The target was the outer membrane lipoprotein-sorting protein from Bacteroidota.

Target sequence: MLLFPLMAQSQPSAREIMQKAREVSKIPGMEAISTLSIYDSRGRERTREISMASRLFDNGSTEKRIVRFLAPAEVKGTGMLVFDYDDRADDMWIYMPALRKTRRIVSAEKGQSFMGSEFSNADMAAPNLDDYRYQLLGSETQDGTDCWKIEVVPVNEEIADESGVSHKITWIGKKDYVTRKSEYYDLDNDLWKILTTSDIREITTGKYMAAMMQMENIGNERKSVFKMDRLQYSPDVKQEYFTVMYLEKP

Starting binder sequence: MSEEDEYNRRTEEIERRFARIALRLTPIALGLARLLARAVERGDPAAAERYETALRQTLHALIKLRRAREDALNEQASDNENRRKNQ

This is the structural model for those sequences.
């Protein structure tokens, strides 16, 4: 009796899926004008206009991002600089023009709110792949998209405490490897907030970005929406933009 | 009193409220850390486990307090911006 030659095609491991998701999200260079809409618990909207640029450094192992608030006047000139490393803790700085001071966002502050939104400072960078363990929970359709469903768990309490997240459940699109949804659980294992994404764009061959992201805080009904109004592939974006000196410029 | 002064006063009130709670929780965390160290030194693993659990819960409470502070400040900022829109 011959065994049928159909070898079970191995499903990718959860870690391989997450690694590919990170790979497709690494844009060689980009620039955007974006709107951050912040909704309070009563549904009242505050809107911010933001310029953003990012670029890969160190043969793609470092992604640097600069964010500058353009409007309204109350936040104009506020900025954030992120050095997102693959293999060590990220560096983050914030400039507040009212204080004329740039300061580092230290590890203990990474779980804090990004600029009053439901996004945290940690959400402004990709998690390091080796800081987490991954378990494939199966496949699931998310808003009409076939996704891998993956549990993401910090390897230790220090990583969890920095973000304020005990674990996540994340839905990754099978075709584009874009995160379509993430459920964030707090340090008491209660559902804290939910990320959803839409308007997925192929910025350059094989590289994807969601042009719309919503973070909804489940416990207080607050939400924030980040929408890229203009988005441009920009591999030539200048290196000097990704400095504290440039962050402080008017 | 100007609107900016009133906004700053409300912000300071929120900050003082949350700082007062943090000042109560911080000594508890320090005391638990000392108790944990003593339990380890005397070779009492059951006590060490209980102190470590209580310490971790206290540290998580401080993280949640910080988040609650951020929520309060955000609501106050939203109130201020909506008042300006209605002027």

All structures were predicted, and every binding outcome was computed from their interfaces rather than measured.

## Variant 1

The starting design, the first parent, received E70M, E75M and R84L in helix 2. Binder Glu70 had touched target Gln112 and hydrogen-bonded to the Ser113 backbone, Glu75 had hydrogen-bonded to target Ser41 near Asp40, and Arg84 had no stable contact. Given these edits, the binder was predicted to bind far worse. It could not be placed reliably, perhaps because methionine could not replace the glutamates' hydrogen bonds.

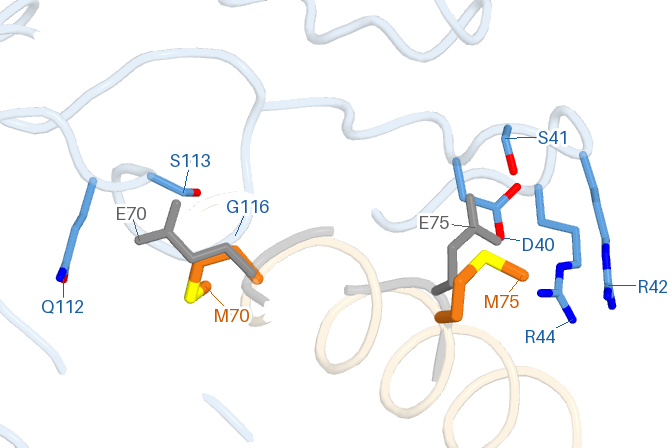
Binder edits E75M and E70M (old side chains gray, new orange) are shown with target residues in blue, including Ser41, Gln112 and Ser113. Throughout, dashed lines are the polar contacts of just the one model drawn; the discussion ignores those that don't recur across predictions.

## Variant 2

H60L and N82D altered helix 2, where His60 had hydrogen-bonded to target Asp161 and touched Leu187, and Asn82 had rested against target Arg44. The computed verdict was strongly detrimental. No dependable binding geometry emerged, so neither edit could be singled out.

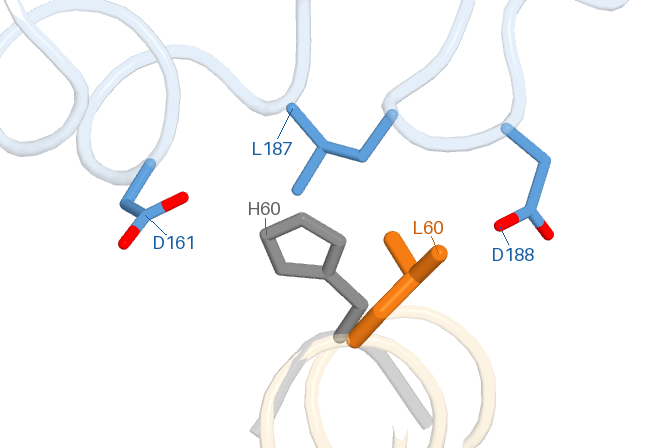
H60L is overlaid on the parent's pose beside target Asp161, Leu187 and Asp188.

## Variant 3

H60R and K64R replaced the helix 2 histidine beside target Asp161 and the lysine paired with target Asp188. With both in place, predicted binding fell. Binder Arg60 and Arg64 formed salt bridges with those same aspartates, but farther along the helix, contacts with target Ser41, Arg42 and Arg46 were lost. The bulkier arginines may have shifted the helix despite their suitable charge.

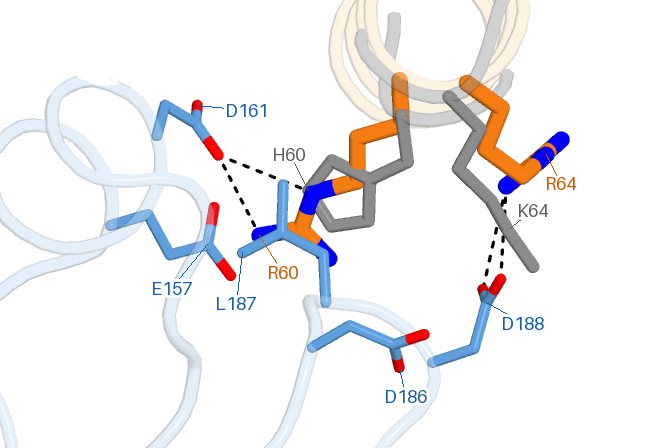
H60R and K64R are shown with target Asp161, Leu187 and Asp188.

## Variant 4

R56K, R66Y, N74Q and E75S spanned helix 2. Binder Arg56 had paired with target Glu157, while Arg66, Asn74 and Glu75 had hydrogen-bonded to the target's Ala108 backbone, Gly116 backbone and Ser41, respectively. A binder given this set was expected to bind much worse. Its placement was uncertain; changes in side-chain reach may have disrupted these polar contacts.

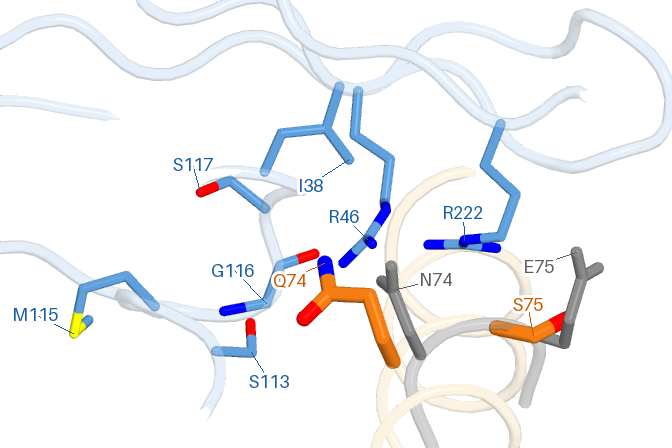
E75S and N74Q are overlaid on the parent's pose near target Ser113, Gly116 and Arg222.

## Variant 5

N74W and A77W put tryptophans on neighboring turns of helix 2. Asn74 had hydrogen-bonded to the backbone of target Gly116, and Ala77 had only grazed target Arg46. The prediction judged the pair detrimental. New contacts could not be assigned, but large rings plausibly fitted poorly so close to the target backbone.

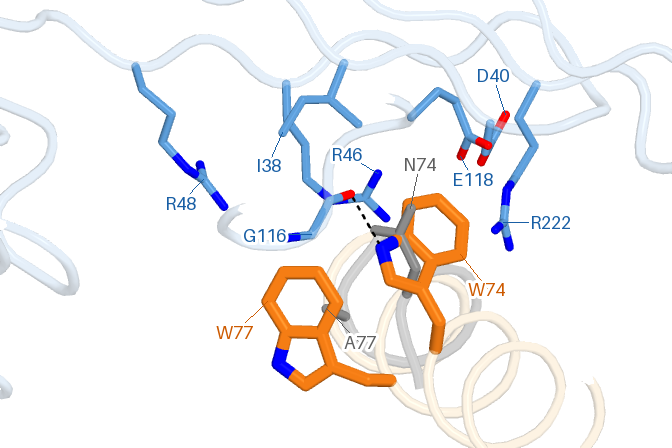
N74W and A77W are shown with target Arg46, Gly116 and Glu118.

## Variant 6

R66V, R67W, S78D and D79W were combined in helix 2. Arg66 had contacted target Ala108 and Gln112, Arg67 target Trp192, Ser78 target Asp40 and Arg46, and Asp79 target Arg42 and Arg44. With these edits, modelled binding dropped sharply. The complex was poorly defined, and losing Asp79's salt bridges was one of several possible causes.

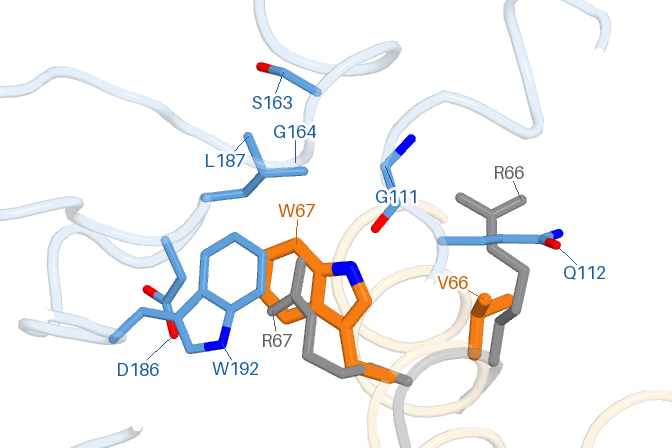
R67W and R66V are overlaid on the parent's pose near target Gln112, Asp186 and Trp192.

## Variant 7

R67V and D79W removed the helix 2 arginine lying against target Trp192 and the aspartate bridging target Arg42 and Arg44. So edited, the binder was predicted to bind far more weakly. No trustworthy pose resulted. Valine lacks arginine's reach and its attraction to aromatic rings, and tryptophan cannot form salt bridges, so either edit could have contributed.

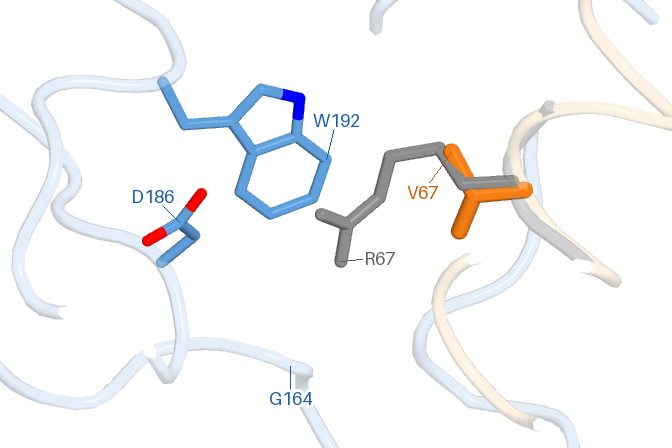
R67V is overlaid on the parent's pose beside target Gly164, Asp186 and Trp192.

## Variant 8

Helix 2 received H60L, E75R, A77Q and K85R. His60, Glu75 and Lys85 had hydrogen-bonded to the target's Asp161, Ser41 and Glu45 backbone, respectively, and Ala77 had brushed target Arg46. The calculation rated the variant highly detrimental. Its interface was unresolved, although binder Arg75 might have been repelled by nearby target arginines.

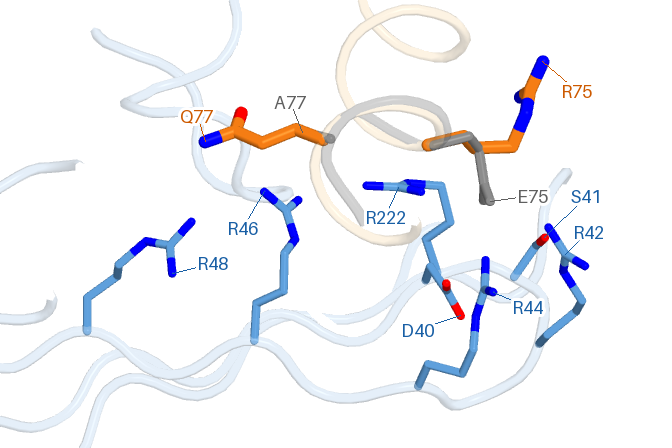
E75R and A77Q are overlaid on the parent's pose near target Ser41, Arg46 and Arg222.

## Variant 9

R67I, A77S, D79N and R84K also lay in helix 2. Arg67 had leaned on target Trp192 and Asp79 had paired with target Arg42 and Arg44, whereas Ala77 and Arg84 had made little or no contact. With this set in place, predicted binding fell steeply, and the binder had no settled position. As in variants 6 and 7, binder Arg67 and Asp79 were lost together, suggesting that at least one mattered.

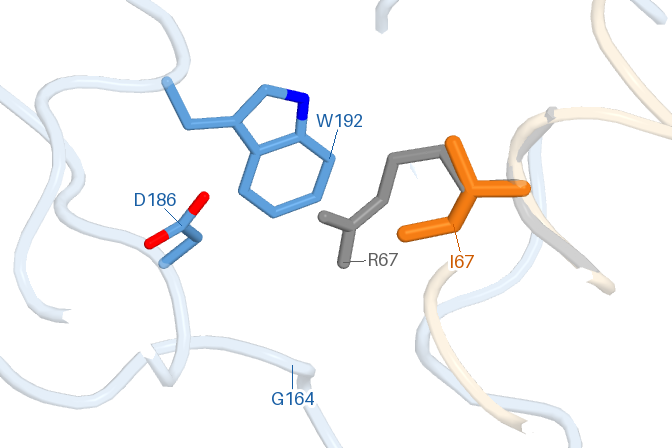
R67I is overlaid on the parent's pose beside target Gly164, Asp186 and Trp192.

## Variant 10

S78D and N82Y lay toward the end of helix 2. Ser78 had hydrogen-bonded to target Asp40 and touched Arg46, and Asn82 had rested on target Arg44. Given this pair, the binder was expected to bind better, and it became the parent.

Binder Asp78 formed salt bridges with target Arg46 and Arg222, and Tyr82 lay against target Arg44. Binder Asn74 gained a hydrogen bond to target Ser113, while contacts from Arg66 to target Gln112 and from Lys85 to target Glu45 disappeared. Charge pairing and a broad ring against arginine probably suited this basic patch, though the edits were not separated. S78D had also been present in variant 6, where its companions may have masked any benefit.

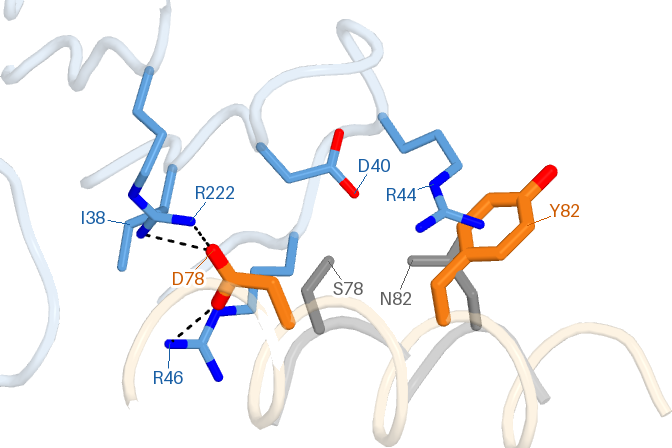
S78D and N82Y are shown with target Asp40, Arg44, Arg46 and Arg222.

## Variant 11

E70Y, D78Q and E81L each removed an acid from helix 2. Glu70 had contacted target Gln112 and Ser113, Asp78 had bridged target Arg46 and Arg222, and Glu81 had paired with target Arg48 while lying near target Glu74. The computed effect was severely detrimental. No reliable complex was obtained, possibly because the target's arginines had lost their acidic partners.

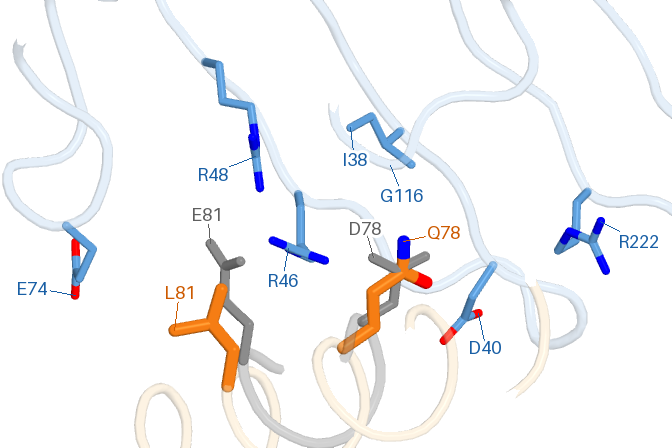
D78Q and E81L are shown with target Arg46, Arg48, Glu74 and Arg222.

## Variant 12

R24E in helix 1, with L65A and A68D in helix 2, changed residues that had no persistent target contact. With these in place, predicted binding declined greatly. The binder's position became uncertain, and the contacts did not explain why; an effect on its own fold was possible.

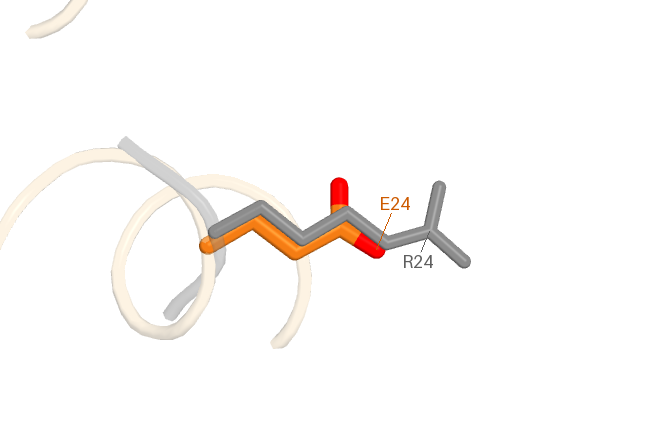
R24E is overlaid on the parent's pose, with no target residue close enough to draw.

## Variant 13

K64V, A77L and E81T altered helix 2. Lys64 had formed salt bridges with target Asp186 and Asp188, Glu81 had touched target Arg46 and paired with Arg48, and Ala77 had no regular partner. A binder carrying these edits was predicted to bind much worse. Its pose was indeterminate. Lost charge pairing may have contributed, as may the low helix propensity of valine and threonine.

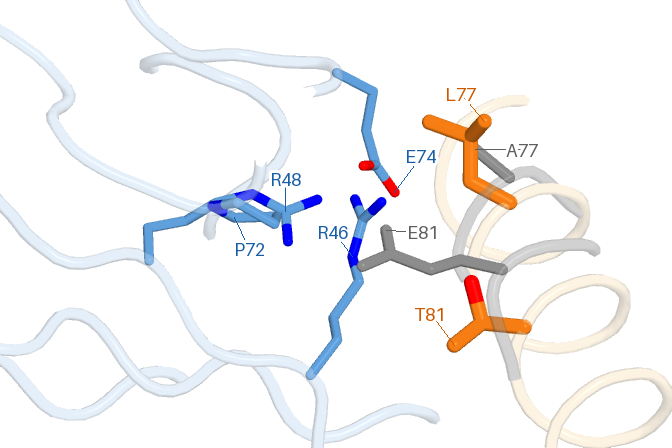
E81T and A77L are overlaid on the parent's pose near target Arg46, Arg48 and Pro72.

## Variant 14

S2T in the opening loop and D5E in helix 1 accompanied E52Y and E70Q in helix 2. Only Glu70 had consistently touched the target, at Gln112 and Ser113. The computed verdict was beneficial, and the variant became the parent.

Binder Tyr52 hydrogen-bonded to target Glu157, and Gln70 stayed against target Ser113 without the backbone hydrogen bond. Target Asp161 gained a salt bridge from binder Arg56 and lost its hydrogen bond to binder His60. Thr2 and Glu5 made no lasting contact with the target. Replacing an acid with a hydrogen-bond donor beside an acidic target patch plausibly helped, but no variant isolated E52Y.

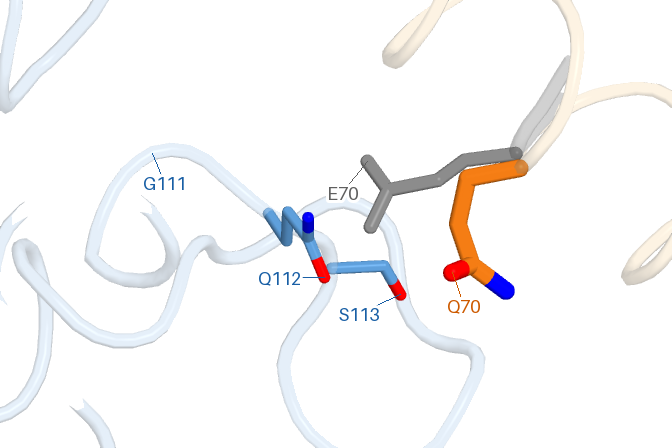
E70Q is shown with target Gly111, Gln112 and Ser113.

## Variant 15

E3I in helix 1, with L59Q and A68D in helix 2, replaced residues lacking stable target contacts. With these in place, predicted binding rose, and all were carried forward. The new residues did not steadily engage the target either, and binder Lys64 lost its salt bridge to target Asp188, so the contacts left the gain unexplained. The tolerance of A68D here pointed toward R24E or L65A as the problem in variant 12, although the parents differed.

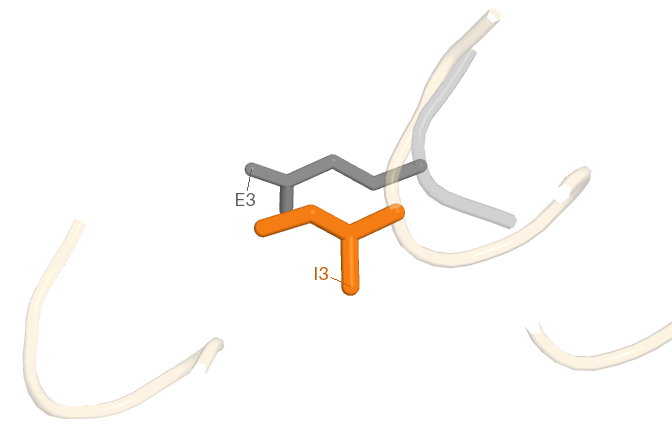
E3I is shown, with no target residue close enough to draw.

## Variant 16

R56Y, R66M, E81F and Y82F made helix 2 more hydrophobic. Arg56 had bridged target Glu157 and Asp161, Glu81 had paired with target Arg48, Tyr82 had lain against target Arg44, and Arg66 no longer had a stable partner. Given these edits, the binder was expected to bind far worse, and the parent was retained. No credible pose emerged, perhaps because salt bridges were removed at both ends of the interface.

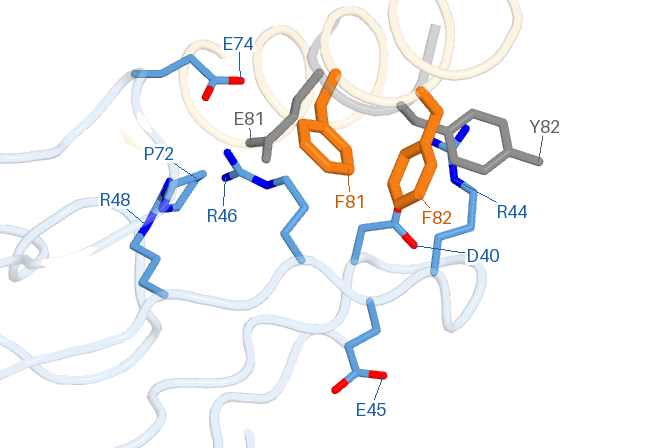
E81F and Y82F are shown with target Arg44, Arg46 and Arg48.

## Final design and target preferences

Variant 15 was the best design, carrying S2T, E3I, D5E, E52Y, L59Q, A68D, E70Q, S78D and N82Y. It was predicted to bind far better than the start, through a confidently modelled interface.

Final binder sequence: MTIEEEYNRRTEEIERRFARIALRLTPIALGLARLLARAVERGDPAAAERYYTALRQTQHALIKLRRDRQDALNEQADDNEYRRKNQ

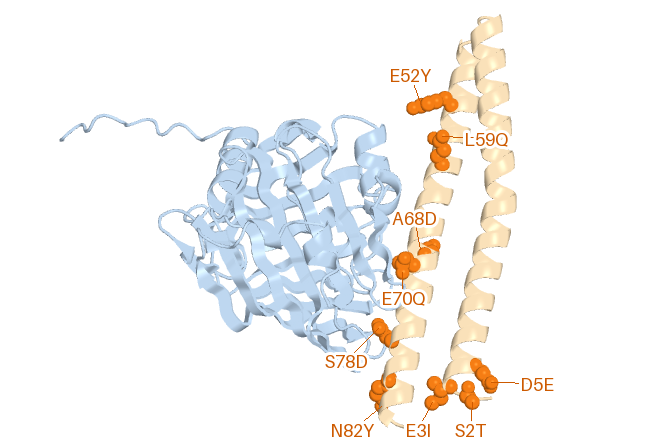
The final complex is shown with the target pale blue, the binder pale orange and side chains differing from the start as orange spheres.

The predictions favored a largely polar helix 2 whose charges complemented the target's. At one end, binder Tyr52 offered a hydrogen bond to target Glu157, and Arg56 a positive charge to target Glu157 and Asp161. In the middle, binder His60 and Ile63 covered target Leu187, and the long, basic Arg67 reached target Asp186 and Trp192. The neutral amides of binder Gln70 and Asn74 fitted the target loop around Ser113 and Gly116, and binder Asp71 hydrogen-bonded to target Asn220. At the other end, acids at binder positions 75, 78, 79 and 81 met the target's cluster of Arg44, Arg46, Arg48 and Arg222, with the aromatic Tyr82 against target Arg44.

The predictions disfavored combinations that removed those acids, replaced binder Arg56, His60 or Arg67, or put tryptophans at binder positions 74 and 77. Because edits always came in groups, these preferences were inferences. Overall, the models favored keeping the charge pairs and adding compatible polar contacts over exchanging them for hydrophobic bulk.